Client: The target is ribosome-binding factor A from Bradymonadales.

Target sequence: MAHSKRGYKRSTRVAQQLHEVIAMLLLSDVDDPRVQKVQVISVEVSPDLTNAKIFYVMLDQREADPKTQAGLERIEGYLKHEIGKQLDLRYMPHLTFIYDESVERGRHMDELLSNLDIPEEDV

Starting binder: NPDIERVLFLMEETRELFRQSVARMTRMAEEKGGREGEEIYARIRPLRRNFEKRERPLERMLRELRAQ

The predicted pose of the binder on its target:
């Protein structure tokens, strides 16, 4: 395939499409309550379109949950099937679910800074 | 307040994705027409119900945080 400015944007476009479809599938088409509490924060797709990292958090807790992770991994096949029905993808990427610690780390850091609003000696 | 900011972020993200999905499904239903179009339209109501069910706990959390 010839190099073009569209080449870079394909992985970004696929990531945006995956984000929408996966988020709505988890909202509407999955019966497991532990998976239903999941919110997809972002999707990153490799440049060769073979891997998608699905970054997520949970609505009601602020740390990773092995049962939620296992539930997501259990439904990967179902998600790929439904994605294929809704999106015309040339390649179906492997889906890797990653708990997004950066969302909760940002909150945790803000709490630490709040508790130190009176200056302390730097260590 | 970072807890309020987190809840607002989560609510806004889901709302935008829901709007995008409804718009896409509506367009697909209009393009397909007939029984296929009607089947796509029929999926919007359950999706909206589940979206509203997701929103309730976030709205409750927001109210509690603001009352602090």
């Amino acid at each position: 395939m010839a190099h073009s400015k569209r080449g870079y944007k394909r992985s970004t476009r696929v990531a945006q499409q995956l984000h929408e479809v996966i988020a709505m599938l988890l909202l509407s088409d999955v019966d497991d309550p532990r998976v239903q509490k999941v919110q997809v924060i972002s999707v990153e797709v490799s440049p060769d379109l073979t891997n998608a990292k699905i970054f997520y958090v949970m609505l009601d807790q602020r740390e990773a949950d092995p049962k939620t992770q296992a539930g997501l991994e259990r439904i990967e096949g179902y998600l790929k099937h439904e994605i294929g029905k809704q999106l015309d993808l040339r390649y179906m990427p492997h889906l890797t679910f990653i708990y997004d610690e950066s969302v909760e780390r940002g909150r945790h850091m803000d709490e630490l800074l709040s508790n130190l609003d009176i200056p302390e000696e730097d260590v | 307040n970072p807890d309020i900011e987190r809840v607002l972020f989560l609510m806004e993200e889901t709302r935008e994705l829901f709007r995008q999905s409804v718009a896409r499904m509506t367009r697909m239903a209009e393009e397909k027409g007939g029984r296929e179009g009607e089947e796509i339209y029929a999926r919007i109501r359950p999706l909206r119900r589940n979206f509203e069910k997701r929103e309730r706990p976030l709205e409750r959390m927001l109210r509690e945080l603001r009352a602090q």

Consultant: The structures and effects on binding discussed here are a model's predictions, presumably reasonable but not measured.

Client: Could R54V in the binder weaken the interaction with the target?

Consultant: Yes, it is predicted to weaken it greatly. R54, on the binder's second helix, lies against target L27 and L59 and hydrogen-bonds to the backbone of target Q36 and V38. With valine, the model cannot place the binder reliably, probably because this short side chain has neither the reach nor the hydrogen-bond donors. The starting binder remains the template, the best design so far.

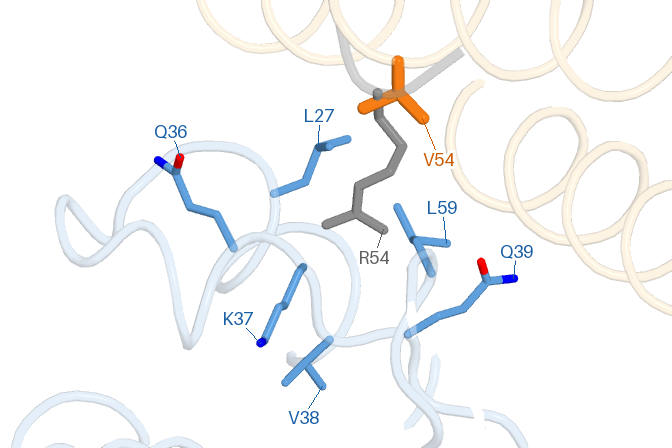
R54V laid onto the earlier design's pose, with the old side chain gray, the new one orange and target residues, including L27, Q36, V38 and L59, blue. Only one of the repeated predictions is pictured each time, with dashes for its possible hydrogen bonds; only those that persist from model to model count as bonds in the text.

Client: Is the P46K mutant predicted to bind the target more strongly?

Consultant: Yes, it appears to bind more strongly in the model. P46, on the second helix, has no consistent target contact, whereas lysine hydrogen-bonds to the backbone of target S28. Removing a proline may also steady the helix, and this swap cannot separate the two effects. P46K joins the template.

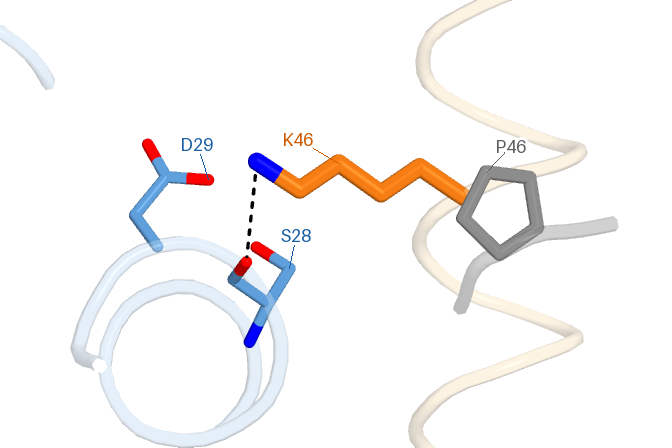
P46K beside target S28 and D29.

Client: Would you expect R54M to loosen this binder's hold on the target?

Consultant: Yes, the predicted hold loosens. In this template, R54 touches target L27 and Q39 and hydrogen-bonds to Q39 and the backbone of Q36 and V38. Methionine keeps only the L27 contact. Elsewhere, binder L10 trades target Q39 for V57, and binder K46 settles against target S28. Methionine seems to imitate arginine's greasy stem without replacing its polar tip, so R54 stays.

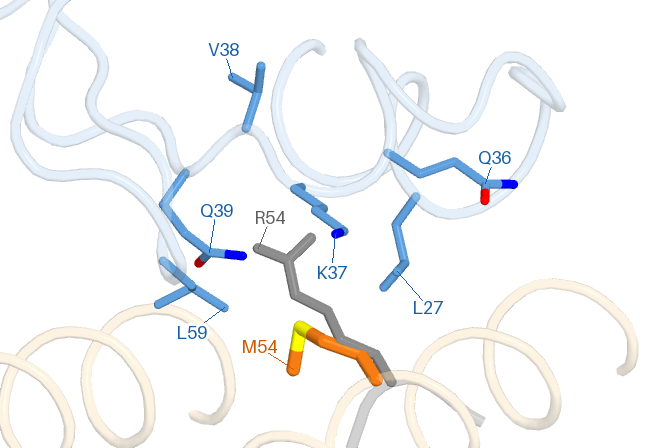
R54M with target L27, Q36, V38 and Q39.

Client: Could R24N weaken the interaction?

Consultant: Yes, a weaker interaction is expected. R24, on the binder's first helix, forms a salt bridge with target E20 and a hydrogen bond with target Q86. Asparagine manages only a hydrogen bond to E20. Being neutral, it cannot pair charges, and it is probably too short to span both partners. The template keeps R24.

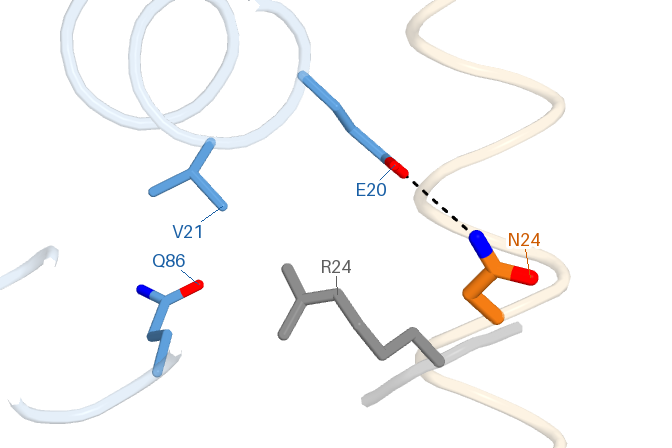
R24N with target E20, V21 and Q86.

Client: Is the R54D mutant predicted to bind more strongly?

Consultant: No, it is predicted to bind far more weakly, and the swap is dropped. No trustworthy bound arrangement emerges, so any explanation rests on the old contacts. Arginine donates hydrogen bonds to the target backbone at Q36 and V38. Aspartate is short and negative, presumably a poor partner for backbone carbonyl oxygens and for nonpolar target L27.

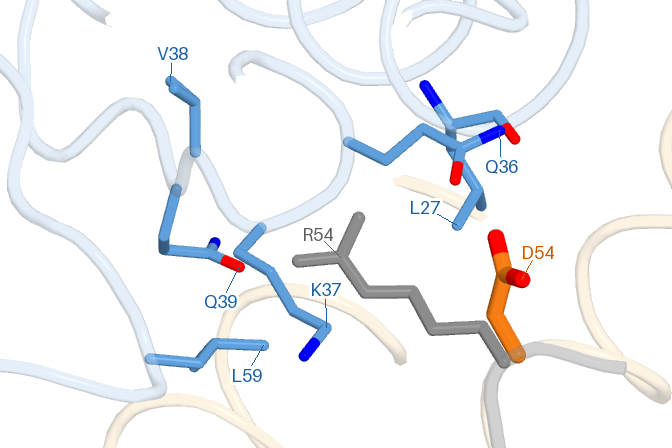
R54D with target L27, Q36, K37, V38 and Q39.

Client: Would you expect L47H to loosen the hold?

Consultant: Yes, it loosens in the model. L47, on the second helix, rests on target M24, L27 and S28. Histidine keeps those contacts and adds a hydrogen bond to S28, so the contacts alone do not explain the loss. Burying a polar ring against this largely nonpolar patch may cost more than the bond repays. L47 stays.

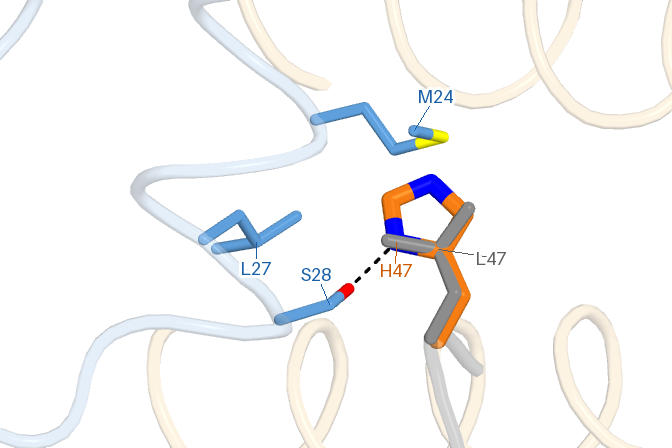
L47H against target M24, L27 and S28.

Client: Could F51W weaken the interaction with the target?

Consultant: Yes, the prediction is that it does. On the second helix, phenylalanine and tryptophan both touch target L27, which leaves the cause unclear. The larger ring finds no new partner and may be harder to accommodate. The template retains F51.

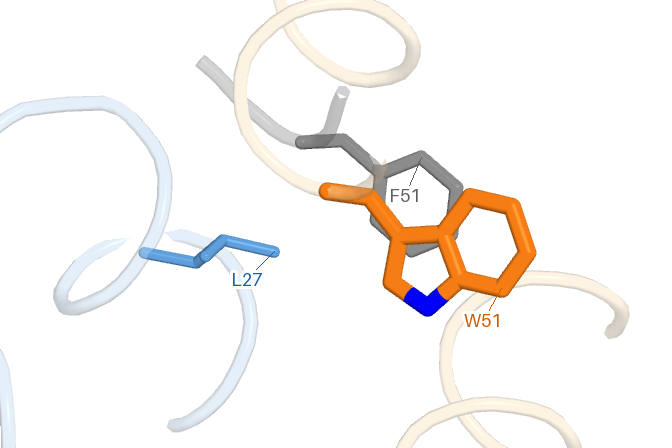
F51W next to target L27.

Client: Is the N50A mutant predicted to bind the target more strongly?

Consultant: Yes, its computed binding is far stronger. N50, on the second helix, lies against target L27 and S28 and hydrogen-bonds to their backbone. Alanine gives up those bonds but still touches both residues. Meanwhile, binder K46 exchanges its bond to the S28 backbone for a salt bridge with D29, in a target loop. A small, helix-favoring side chain plausibly lets the surfaces fit better without the cost of stripping water from an amide. N50A is carried forward with P46K.

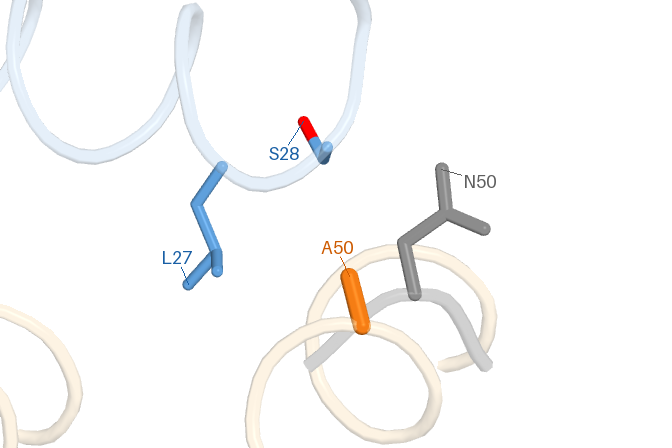
N50A against target L27 and S28.

Client: Would you expect D3E to loosen the binder's hold?

Consultant: No, the modelled hold is about the same. Near the start of the first helix, either acid forms a salt bridge with R62 in a target loop. Glutamate also comes near the like charge of target E111, while binder E5 no longer sits close to target D110. Binder L10 and F51 gain contacts with target L59 and L27, respectively. These shifts may offset one another, and D3 stays.

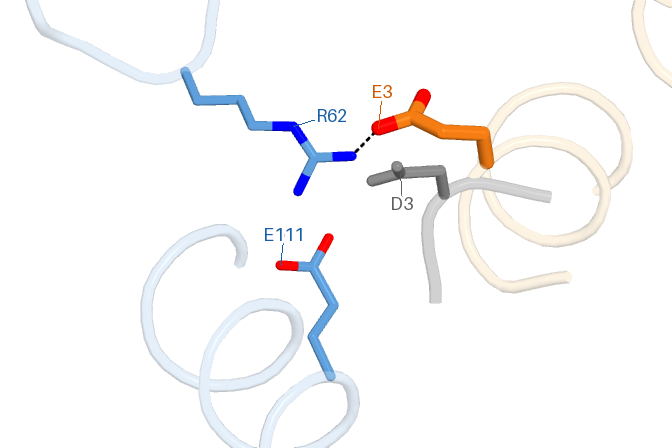
D3E with target R62 and E111.

Client: Could L17F weaken the interaction?

Consultant: Yes, it is expected to weaken it severely. L17, on the first helix, sits against H19 and E20 on a target helix. Phenylalanine leaves H19 and spreads over target E20, A23, M24 and L27, while binder F18 loses target M24 and binder Q20 loses target E20. The ring touches more of the target but seems to do so by displacing its neighbors. The template keeps leucine.

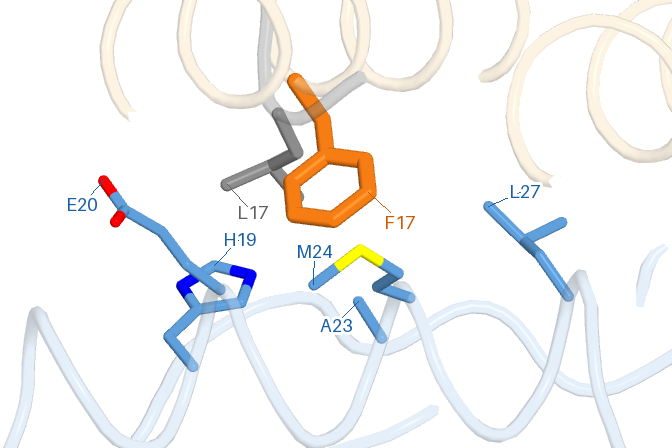
L17F among target H19, E20, A23, M24 and L27.

Client: Is the F9V mutant predicted to bind more strongly?

Consultant: No, predicted binding is comparable. In this template, F9 on the first helix meets target M109, L112, L113 and L116. Valine keeps all but L116, and binder F51 gains a contact with target L27. The aromatic ring seems dispensable, but the swap brings no clear benefit and is not adopted.

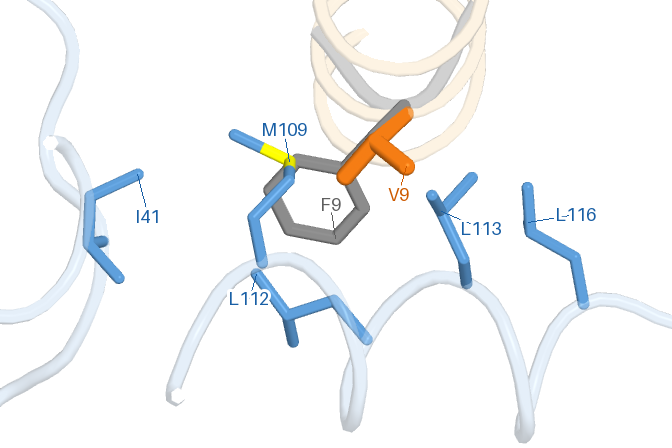
F9V with target I41, M109, L112, L113 and L116.

Client: Would you expect R24M to loosen the hold on the target?

Consultant: Yes, the expected hold is much looser. The template's R24 links target E20 and Q86, whereas the mutant has no dependable placement on the target. Methionine offers length without charge or hydrogen-bond donors. Together with R24N, this suggests that the site needs both reach and a positive, polar tip. R24 remains.

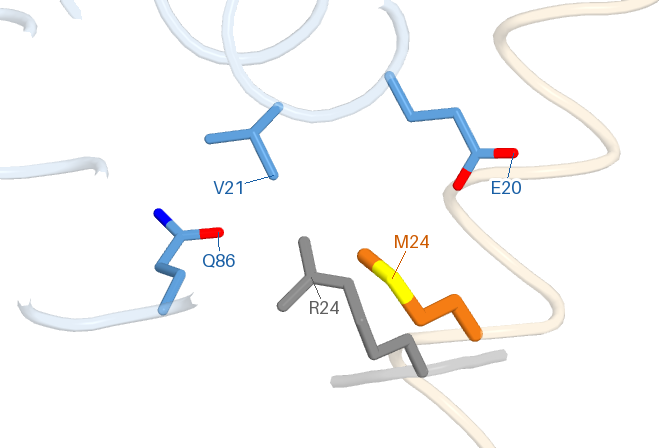
R24M with target E20, V21 and Q86.

Client: Could P57E weaken the interaction with the target?

Consultant: Unlikely; it is predicted to strengthen it. P57, on the second helix, makes no lasting contact with the target, while glutamate forms a salt bridge with target K37. Binder R54 loses its bond to the backbone of target V38, and binder E5 is no longer near the like charge of target D110. The new charge pair probably helps, as may removing a helical proline. P57E enters the template.

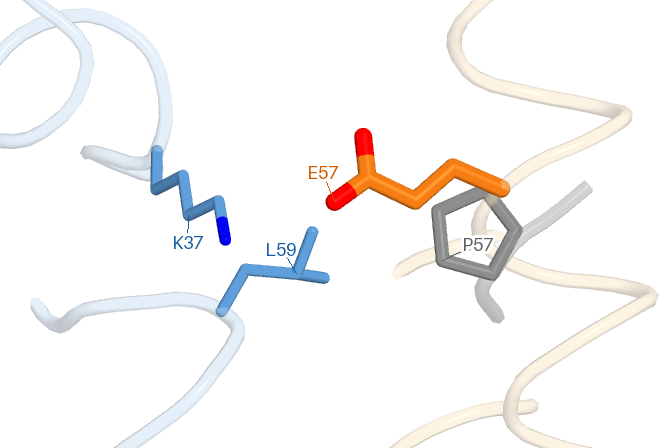
P57E with target K37 and L59.

Client: Is the F9R mutant predicted to bind the target more strongly?

Consultant: No, it appears comparable in the model. In the current template, F9 only grazes I41 on a target strand, and arginine merely brushes target I41 and V103. Binder R6 also stops resting on target R62. Since valine and arginine are both tolerated, position 9 probably contributes little. The template is unchanged.

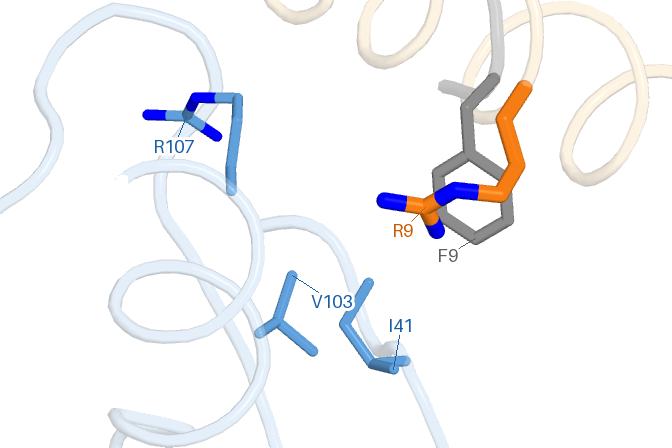
F9R near target I41, V103 and R107.

Client: Would you expect F18W to loosen this binder's hold?

Consultant: Yes, it is predicted to loosen. F18, on the first helix, lies against target M24, but tryptophan makes only glancing contact there. The bulkier ring probably cannot settle the same way against the methionine, so F18 stays.

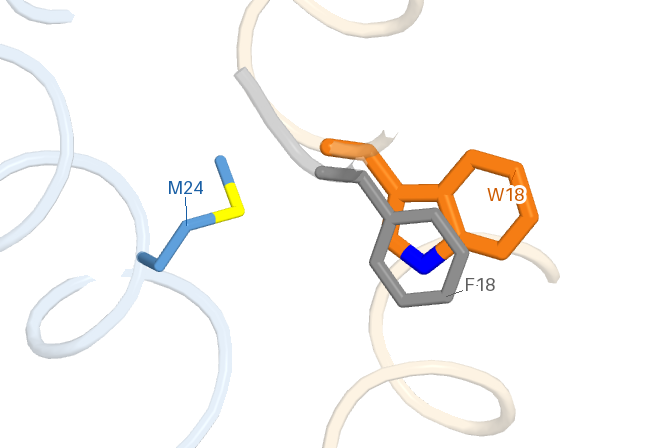
F18W beside target M24.

Client: Could E5D weaken the interaction?

Consultant: Unlikely; the predicted interaction stays similar. Neither acid at this first-helix position keeps a regular contact with the target, so shortening the side chain presumably has little to disturb. The template keeps E5.

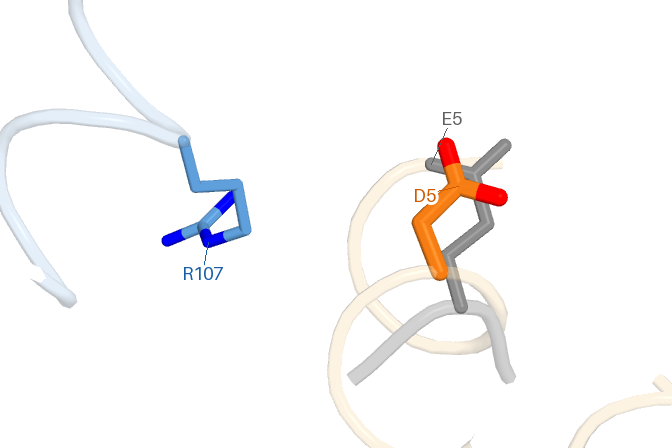
E5D with target R107.

Client: Which design comes out best overall?

Consultant: The P46K/N50A/P57E mutant, which is predicted to bind far better than the starting binder and has a confidently modelled interface.

Its sequence: NPDIERVLFLMEETRELFRQSVARMTRMAEEKGGREGEEIYARIRKLRRAFEKRERELERMLRELRAQ

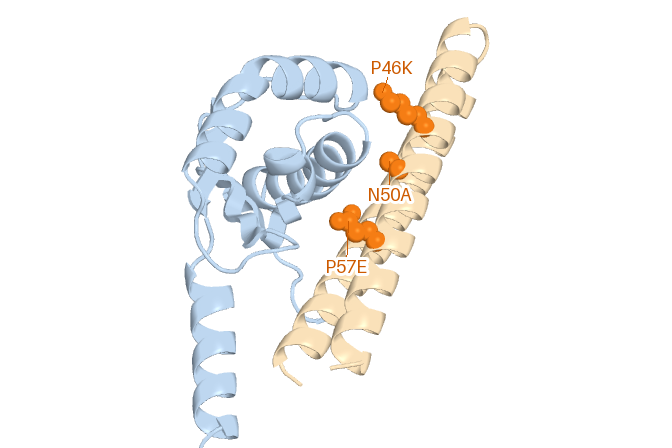
The whole final complex, with the target pale blue, the binder pale orange and the side chains changed by P46K/N50A/P57E as orange spheres.

Client: What does this target want from a binder?

Consultant: The predictions favor two arginine anchors: binder R24 for target E20 and Q86, and binder R54 for target L27, L59 and the Q36 backbone. Every replacement tried at either position fares worse.

Along the target helix from H19 to S28, they favor nonpolar side chains of the fitting size: leucine at binder positions 17 and 47, phenylalanine at 18 and 51, and a small alanine at 50, which gives the largest single gain. They also favor complementary charges in place of the helical prolines, with binder K46 meeting target D29 and binder E57 meeting target K37.

Binder R6, L10 and T14 also engage the target, including its strands at Q39 and M58, though no swap tests them. Binder positions 3 and 5 accept either acid, and position 9 tolerates quite different side chains. The changes to avoid in the binder, on these predictions, are losing either arginine anchor, adding bulk at 17, 18 or 51, and placing a polar side chain at 47 or 50, even when it offers an extra hydrogen bond.